# Designing a minibinder against a thioesterase

The target is a thioesterase from Alphaproteobacteria.

Target sequence: MNDLKTQRVLEDYPSLTSTDIRFADLDRQGHVNNAVFATFSEVGRVAFMYDPERPLASEGRSFVIARLLIDFRAELFWPGTVDIGTGDVRVGRSSFTLAQGIFNDGRLVATTEATIVMVDRQTRRSTPLPSETLDVLQRLMLADTSDIHPHSMPQPKPSS

Starting binder sequence: MSITVEFTIKPLDDGDIVKVLVVIYLNDDDGTDPLGRYYAVVPVSELNDFFNEVVEEAKELLNQ

Folding the sequences together gives this model.
Amino acid sequence: MNDLKTQRVLEDYPSLTSTDIRFADLDRQGHVNNAVFATFSEVGRVAFMYDPERPLASEGRSFVIARLLIDFRAELFWPGTVDIGTGDVRVGRSSFTLAQGIFNDGRLVATTEATIVMVDRQTRRSTPLPSETLDVLQRLMLADTSDIHPHSMPQPKPSS
Amino acid sequence: MSITVEFTIKPLDDGDIVKVLVVIYLNDDDGTDPLGRYYAVVPVSELNDFFNEVVEEAKELLNQ
């Protein structure tokens, strides 16, 4: 019994950003158009990556996105606010992966993962993360992501 | 039950234009089923709008 799996709550994230649900974001039935969830994700990533108190950027370097995964769980309704939590879950040689939770009134409505690559601005080739960047990412790392899928129990995955 | 949209982005030429692989999955208690898979070529300046557009299309697949 009991694998009581828990999703992350907003307080689990080291970077928090809030934004309003806009009337213009709604479809004619009053639901938030899903077209804006990538925008919410971007707002949270920018706040995390460009926080002047915890600089990740390095001189002559920039960040590019290599992967974005968005998982929808619930609809949003106007009026209200969206709270976006962001933290890193994996750190590679030249890249890191951010995980996000998008919340409305404490309810998780979507999750994202984004893989960001540091590139040399001139050559546009990937470049290793500086030690200062690695130190910041290590401090902001989220707990193991294996628990964020309630039905992630091992099951055979035959070819479909 | 949820729907997942995954974008894999690779630069083309000088990096002002990217190739994006889009994969859409349905997740339920039985596992993960693919719903769609395609490539697009998108200017970097339009990338966020493209993400939002695909996400809207994916929701429509779920509501069918």

Every structure here, and every gain, loss or tie, is computed rather than measured.

## I to K at position 3, T to W at position 4

Q: In the binder's first strand, I3 packs against target F72 and pairs with its backbone, while T4 touches target L69 and hydrogen-bonds to D71. What happens when both are swapped?

A: The design ranks far lower, with no reliable docked structure, so the starting design remains the parent sequence. Added charge or bulk may disrupt the strand pairing.

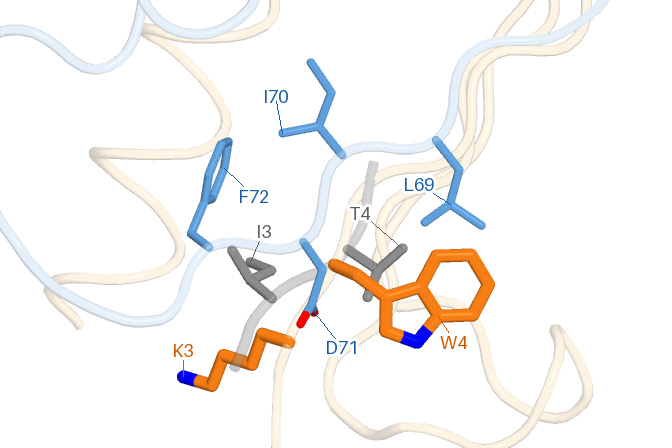
Both swaps overlaid on the parent pose near target L69, D71 and F72, with old side chains gray, new ones orange and target residues blue. Each close-up shows one of several predicted models, with close polar atoms joined by dashes; the text goes by what most predictions agree on, which may be fewer bonds.

## N to L at position 48, A to F at position 58

Q: On the binder's helix, N48 hydrogen-bonds to target T39, and A58 has no steady target contact. How do greasier residues fare?

A: The modelled interface deteriorates sharply, and the binder cannot be placed with confidence. Leucine cannot make the side-chain hydrogen bond and phenylalanine may crowd the fold, but neither effect is isolated.

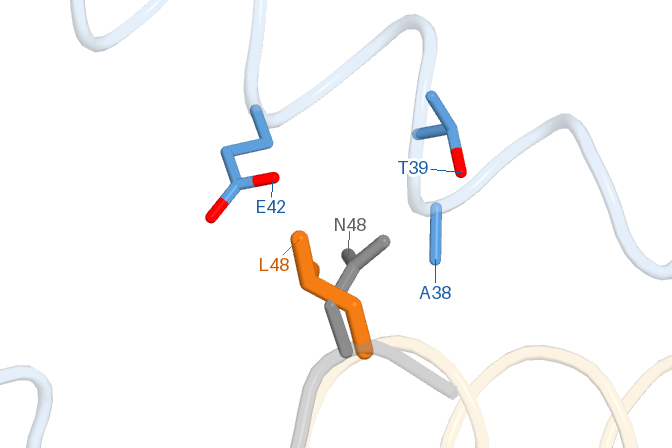
N to L at position 48, overlaid on the parent pose near target A38, T39 and E42.

## N to K at position 52, K to Q at position 59

Q: Binder N52 packs on target A35 and hydrogen-bonds to A35, A38 and T39. Binder K59 touches target N34 and forms a salt bridge with E75. What does this step do?

A: The rank hardly moves, and the parent sequence stays. K52 still packs on target A35 and bonds to T39, while Q59 trades the salt bridge for a hydrogen bond to target N34. The lost polar contacts seem dispensable.

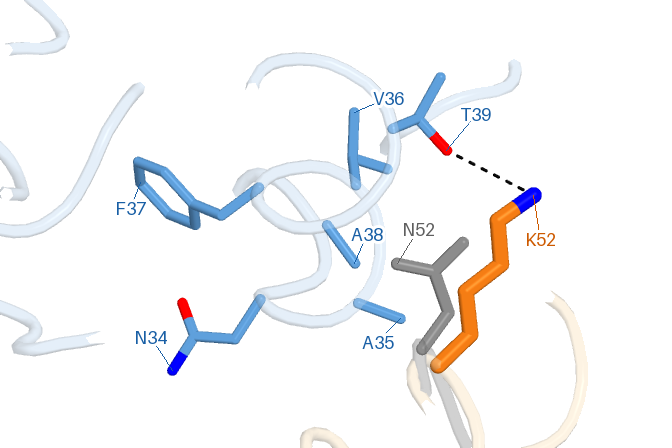
N to K at position 52, near target A35, A38 and T39.

## V to I at position 5, F to Q at position 7

Q: Binder V5 and F7 pair with the backbone of target I70 and L68 respectively, and F7 also packs on L68. What follows from swapping them?

A: The variant is far inferior by the score and yields no trustworthy pose. Losing a hydrophobic ring seems a likelier cause than the small addition at position 5.

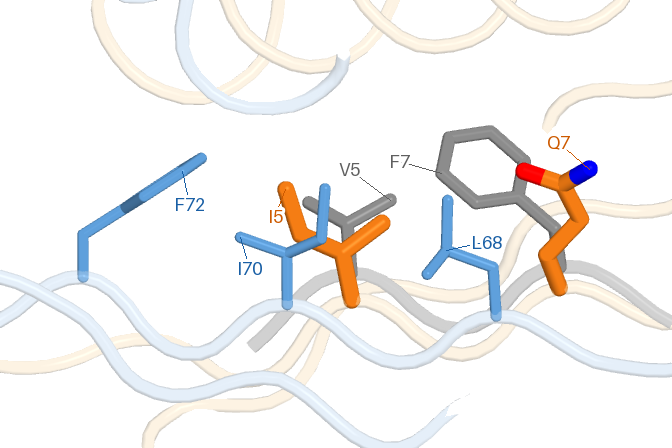
The swaps at positions 5 and 7, overlaid on the parent pose near target L68, I70 and F72.

## N to D at position 48, E to Q at position 56

Q: Binder N48 bonds to target T39, and binder E56 rests against target N33. What if acid and amide trade places?

A: The modelled interaction gets weaker. D48 keeps the hydrogen bond but sits near target E42, where like charges probably repel. Q56 only grazes target N33, N34 and A35, which may also contribute.

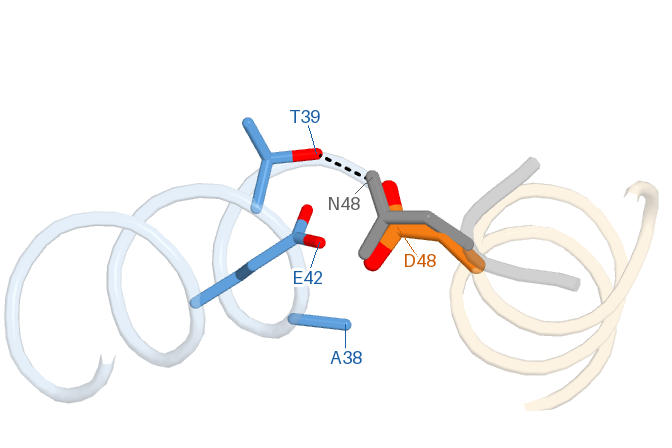
N to D at position 48, near target T39 and E42.

## V to M at position 5, K to Y at position 59

Q: Binder V5 pairs with target I70, while binder K59 contacts target N34 and E75. How do these swaps compare?

A: They roughly tie with the parent sequence and are dropped. M5 adds packing on target I70 and F72, and Y59 touches target N34 without the salt bridge. Either both matter little or they cancel.

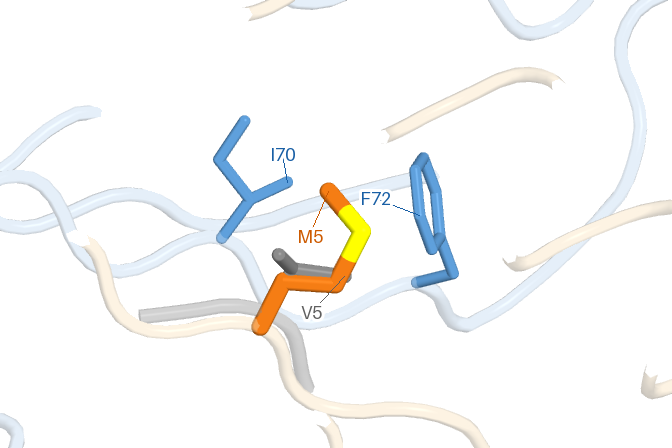
V to M at position 5, beside target I70 and F72.

## N to K at position 52, V to L at position 55

Q: Binder N52 bonds to the target helix around A35, and binder V55 packs on target N34 and F72. What comes of this pair?

A: The modelled interface improves, and this becomes the parent sequence. L55 reaches target A35, A38 and I70 as well as N34 and F72, while K52 keeps only its packing on target A35. Leucine probably fills the space between the target's helix and strand better, given that K52 appeared earlier in a tie.

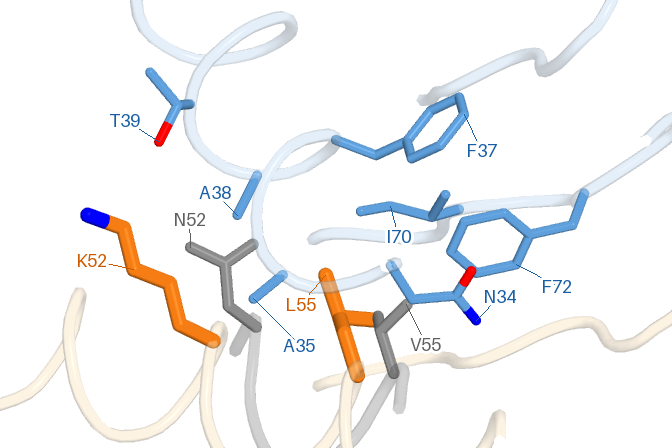
The swaps at positions 52 and 55, near target N34, A35, A38, I70 and F72.

## I to L at position 3, K to Q at position 59

Q: Binder I3 lies against target F72, and binder K59 against target N34 and E75. Where does this step land?

A: It ranks higher, and both swaps join the parent sequence. L3 keeps the same contacts, Q59 touches only target N34, and binder S2 regains a hydrogen bond to target D71. Leucine may fit F72 better, but the contacts do not clearly explain the gain.

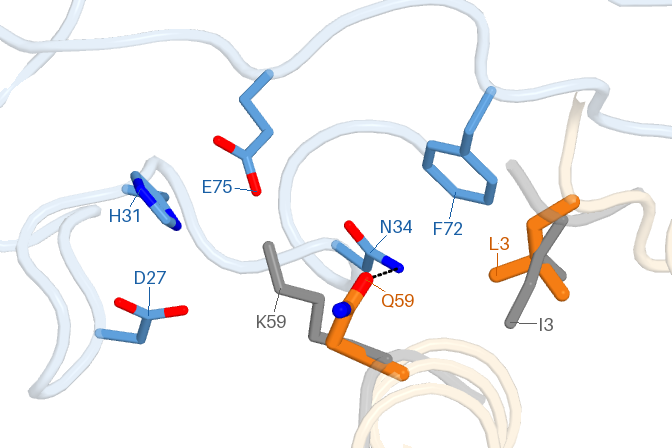
The swaps at positions 3 and 59, near target N34, F72 and E75.

## D to N at position 16, D to N at position 29

Q: In the binder's loops, D16 forms a salt bridge with target R124, and D29 has no lasting target contact. What does neutralizing them do?

A: The modelled interaction is essentially unchanged, so the parent sequence stands. Neither asparagine holds a target contact, suggesting that this bridge adds little.

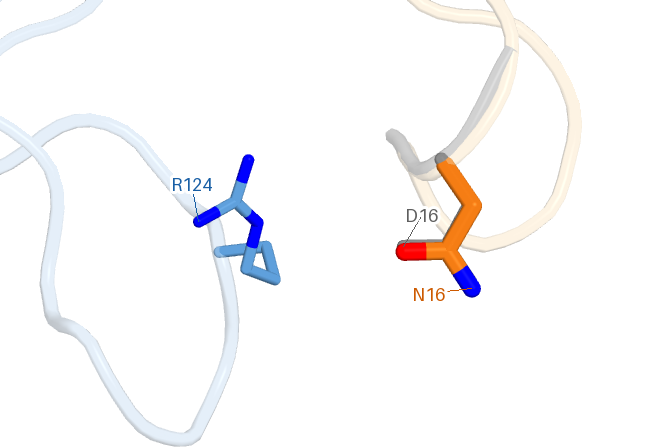
D to N at position 16, near target R124.

## L to Y at position 3, D to W at position 14

Q: Binder L3 packs on target F72, and binder loop residue D14 makes a backbone hydrogen bond with target R124. What do aromatics do here?

A: The design ranks much lower. Y3 keeps its F72 contacts and bonds to target N34, but binder S2 and T4 lose their bonds to target D71, even as binder N27 gains one. W14 lets go of the target. A shifted strand and a released loop could both contribute.

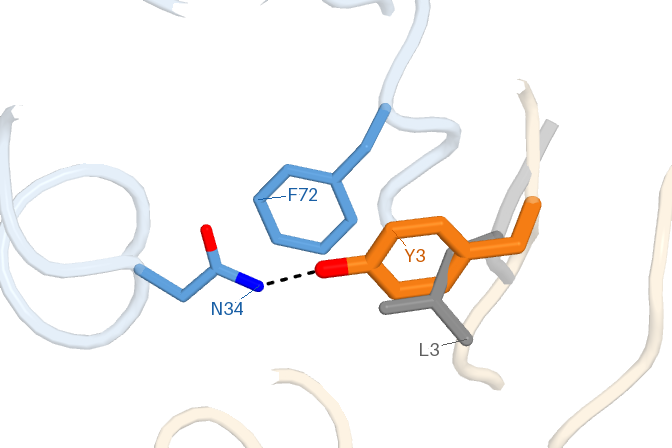
L to Y at position 3, beside target N34 and F72.

## Y to I at position 25, D to S at position 28

Q: Y25, in the binder's second strand, brushes target L69, and binder loop residue D28 forms a salt bridge with target K157. What is this step's effect?

A: The result is about level, and the parent sequence is kept. Both contacts vanish, as does the bridge from binder D16 to target R124, so all three appear secondary.

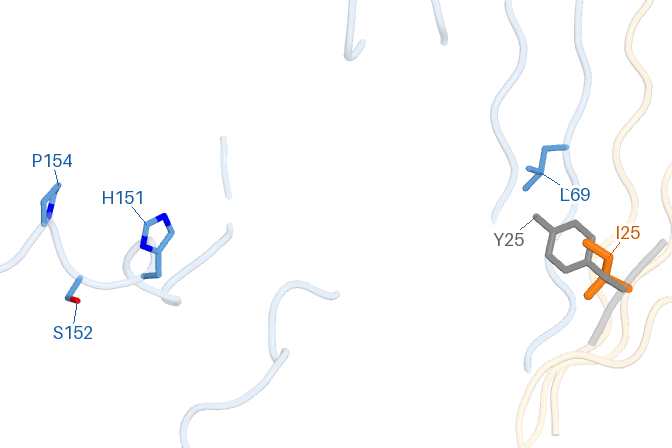
Y to I at position 25, near target L69, H151 and P154.

## F to L at position 7, D to G at position 28

Q: Binder F7 packs on target L68, and binder D28 pairs with target K157. How do smaller residues fare?

A: The modelled interaction weakens. L7 retains the backbone pairing but loses the L68 packing, and G28 makes no stable contact. Since serine was tolerated at 28, the missing ring is the likelier cause, though glycine may loosen the loop.

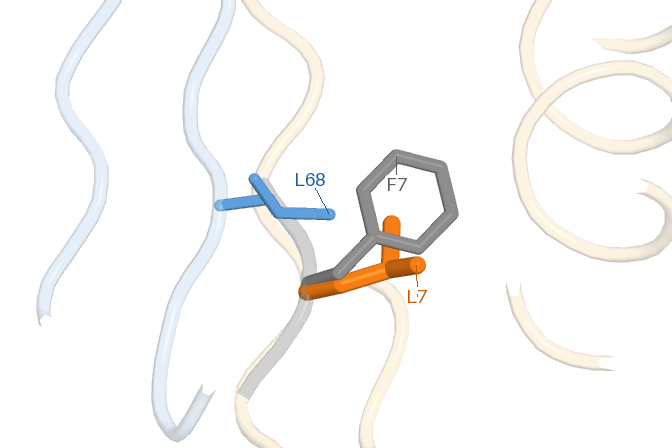
F to L at position 7, beside target L68.

## L to Y at position 3, V to K at position 5

Q: Binder L3 and V5 pair with target F72 and I70. What happens when both change?

A: The variant is greatly inferior by the score, with no dependable pose. Lysine would bring charge beside hydrophobic target I70 and F72, perhaps compounding a poor fit of tyrosine.

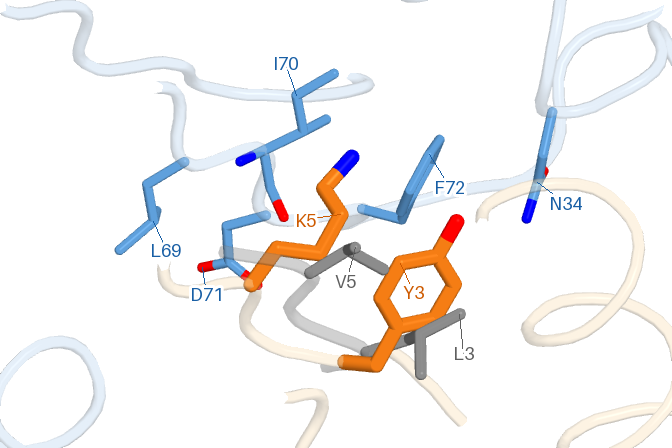
The swaps at positions 3 and 5, overlaid on the parent pose near target N34, I70 and F72.

## Y to R at position 25, K to G at position 52

Q: Binder Y25 skims target L69, and binder K52 packs on target A35. What do these swaps change?

A: The rank holds steady, and neither is adopted. R25 has no consistent target contact, and G52 just grazes target A35 and A38. New packing by binder N48 on target A38 and E42, and by binder L55 on target F37, may compensate.

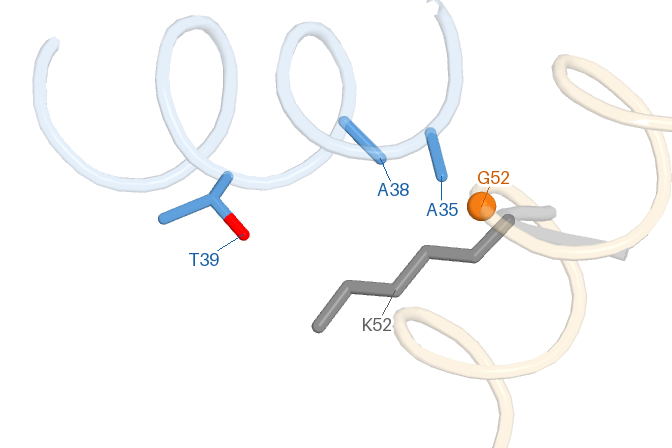
K to G at position 52, near target A35, A38 and T39.

## L to Y at position 3, K to T at position 52

Q: Binder L3 touches target F72, and binder K52 touches target A35. How does this combination do?

A: The modelled interface deteriorates. T52 still packs on target A35, though binder N48 loses a bond to target E42. Y3 again bonds to target N34 while binder S2 and T4 release target D71. That recurring pattern casts suspicion on tyrosine.

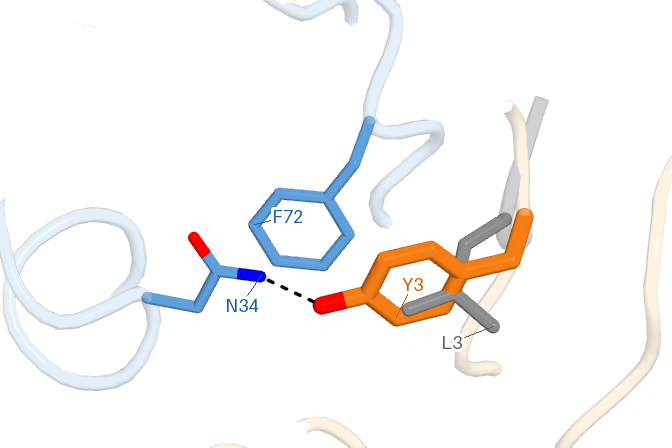
L to Y at position 3, with target N34 and F72.

## F to H at position 7, Q to R at position 59

Q: Binder F7 sits on target L68, and binder Q59 on target N34. What do histidine and arginine bring?

A: The design ranks far lower, and its placement is uncertain. Position 59 has accepted lysine, glutamine and tyrosine, so a polar ring beside target L68 is the more plausible problem.

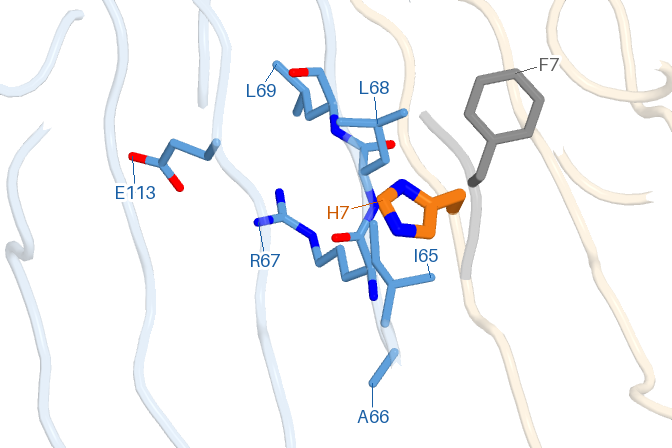
F to H at position 7, overlaid on the parent pose near target A66, R67 and L68.

## L to A at position 3, D to Q at position 28

Q: Binder L3 packs on target F72, and binder D28 bridges to target K157. What results from this step?

A: The modelled interaction gets weaker. A3 keeps the backbone pairing but no longer packs on F72, Q28 loses the bridge, and binder S2 releases target D71. Alanine is probably too short, since losing the bridge was tolerated before.

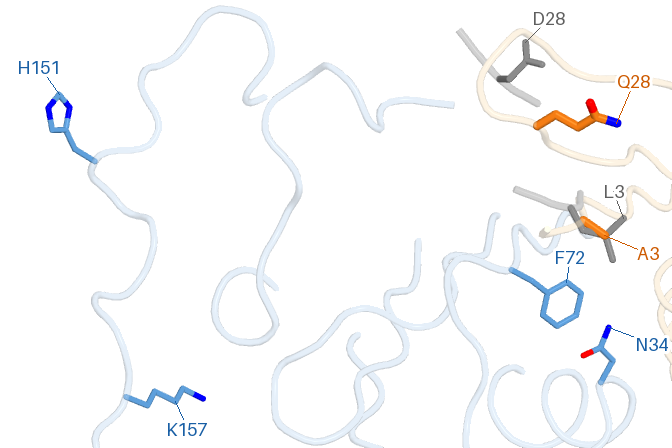
The swaps at positions 3 and 28, near target F72 and K157.

## The resulting design

The best design carries I to L at position 3, N to K at position 52, V to L at position 55 and K to Q at position 59. It ranks far above the start, with a confidently predicted interface.

Final binder sequence: MSLTVEFTIKPLDDGDIVKVLVVIYLNDDDGTDPLGRYYAVVPVSELNDFFKEVLEEAQELLNQ

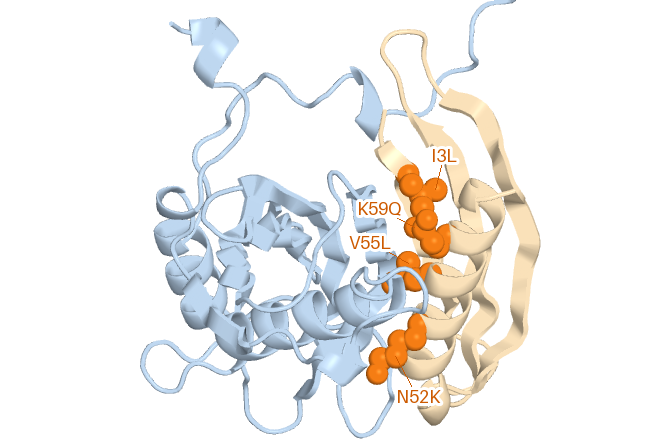
The whole final complex, with the target pale blue, the binder pale orange and the changed side chains as orange spheres.

## What this target wants

The predictions favor a binder strand whose positions 3, 5, 7 and 9 pair with the backbone of target F72, I70, L68 and A66. They favor leucine at 3, valine or methionine at 5 and phenylalanine at 7, with T4 and E6 meeting target D71 and R67. On the binder's helix, they favor leucine at 55, packed between target A35, A38, I70 and F72, and asparagine at 48.

Binder positions 25, 52 and 59 look flexible, and the salt bridges from 16 and 28 look optional. Because swaps came in pairs, individual effects are inferred. Still, the predictions argue against tyrosine, alanine or lysine at 3, tryptophan at 4 or 14, lysine at 5, losing the phenylalanine at 7, and an acid at 48 near target E42.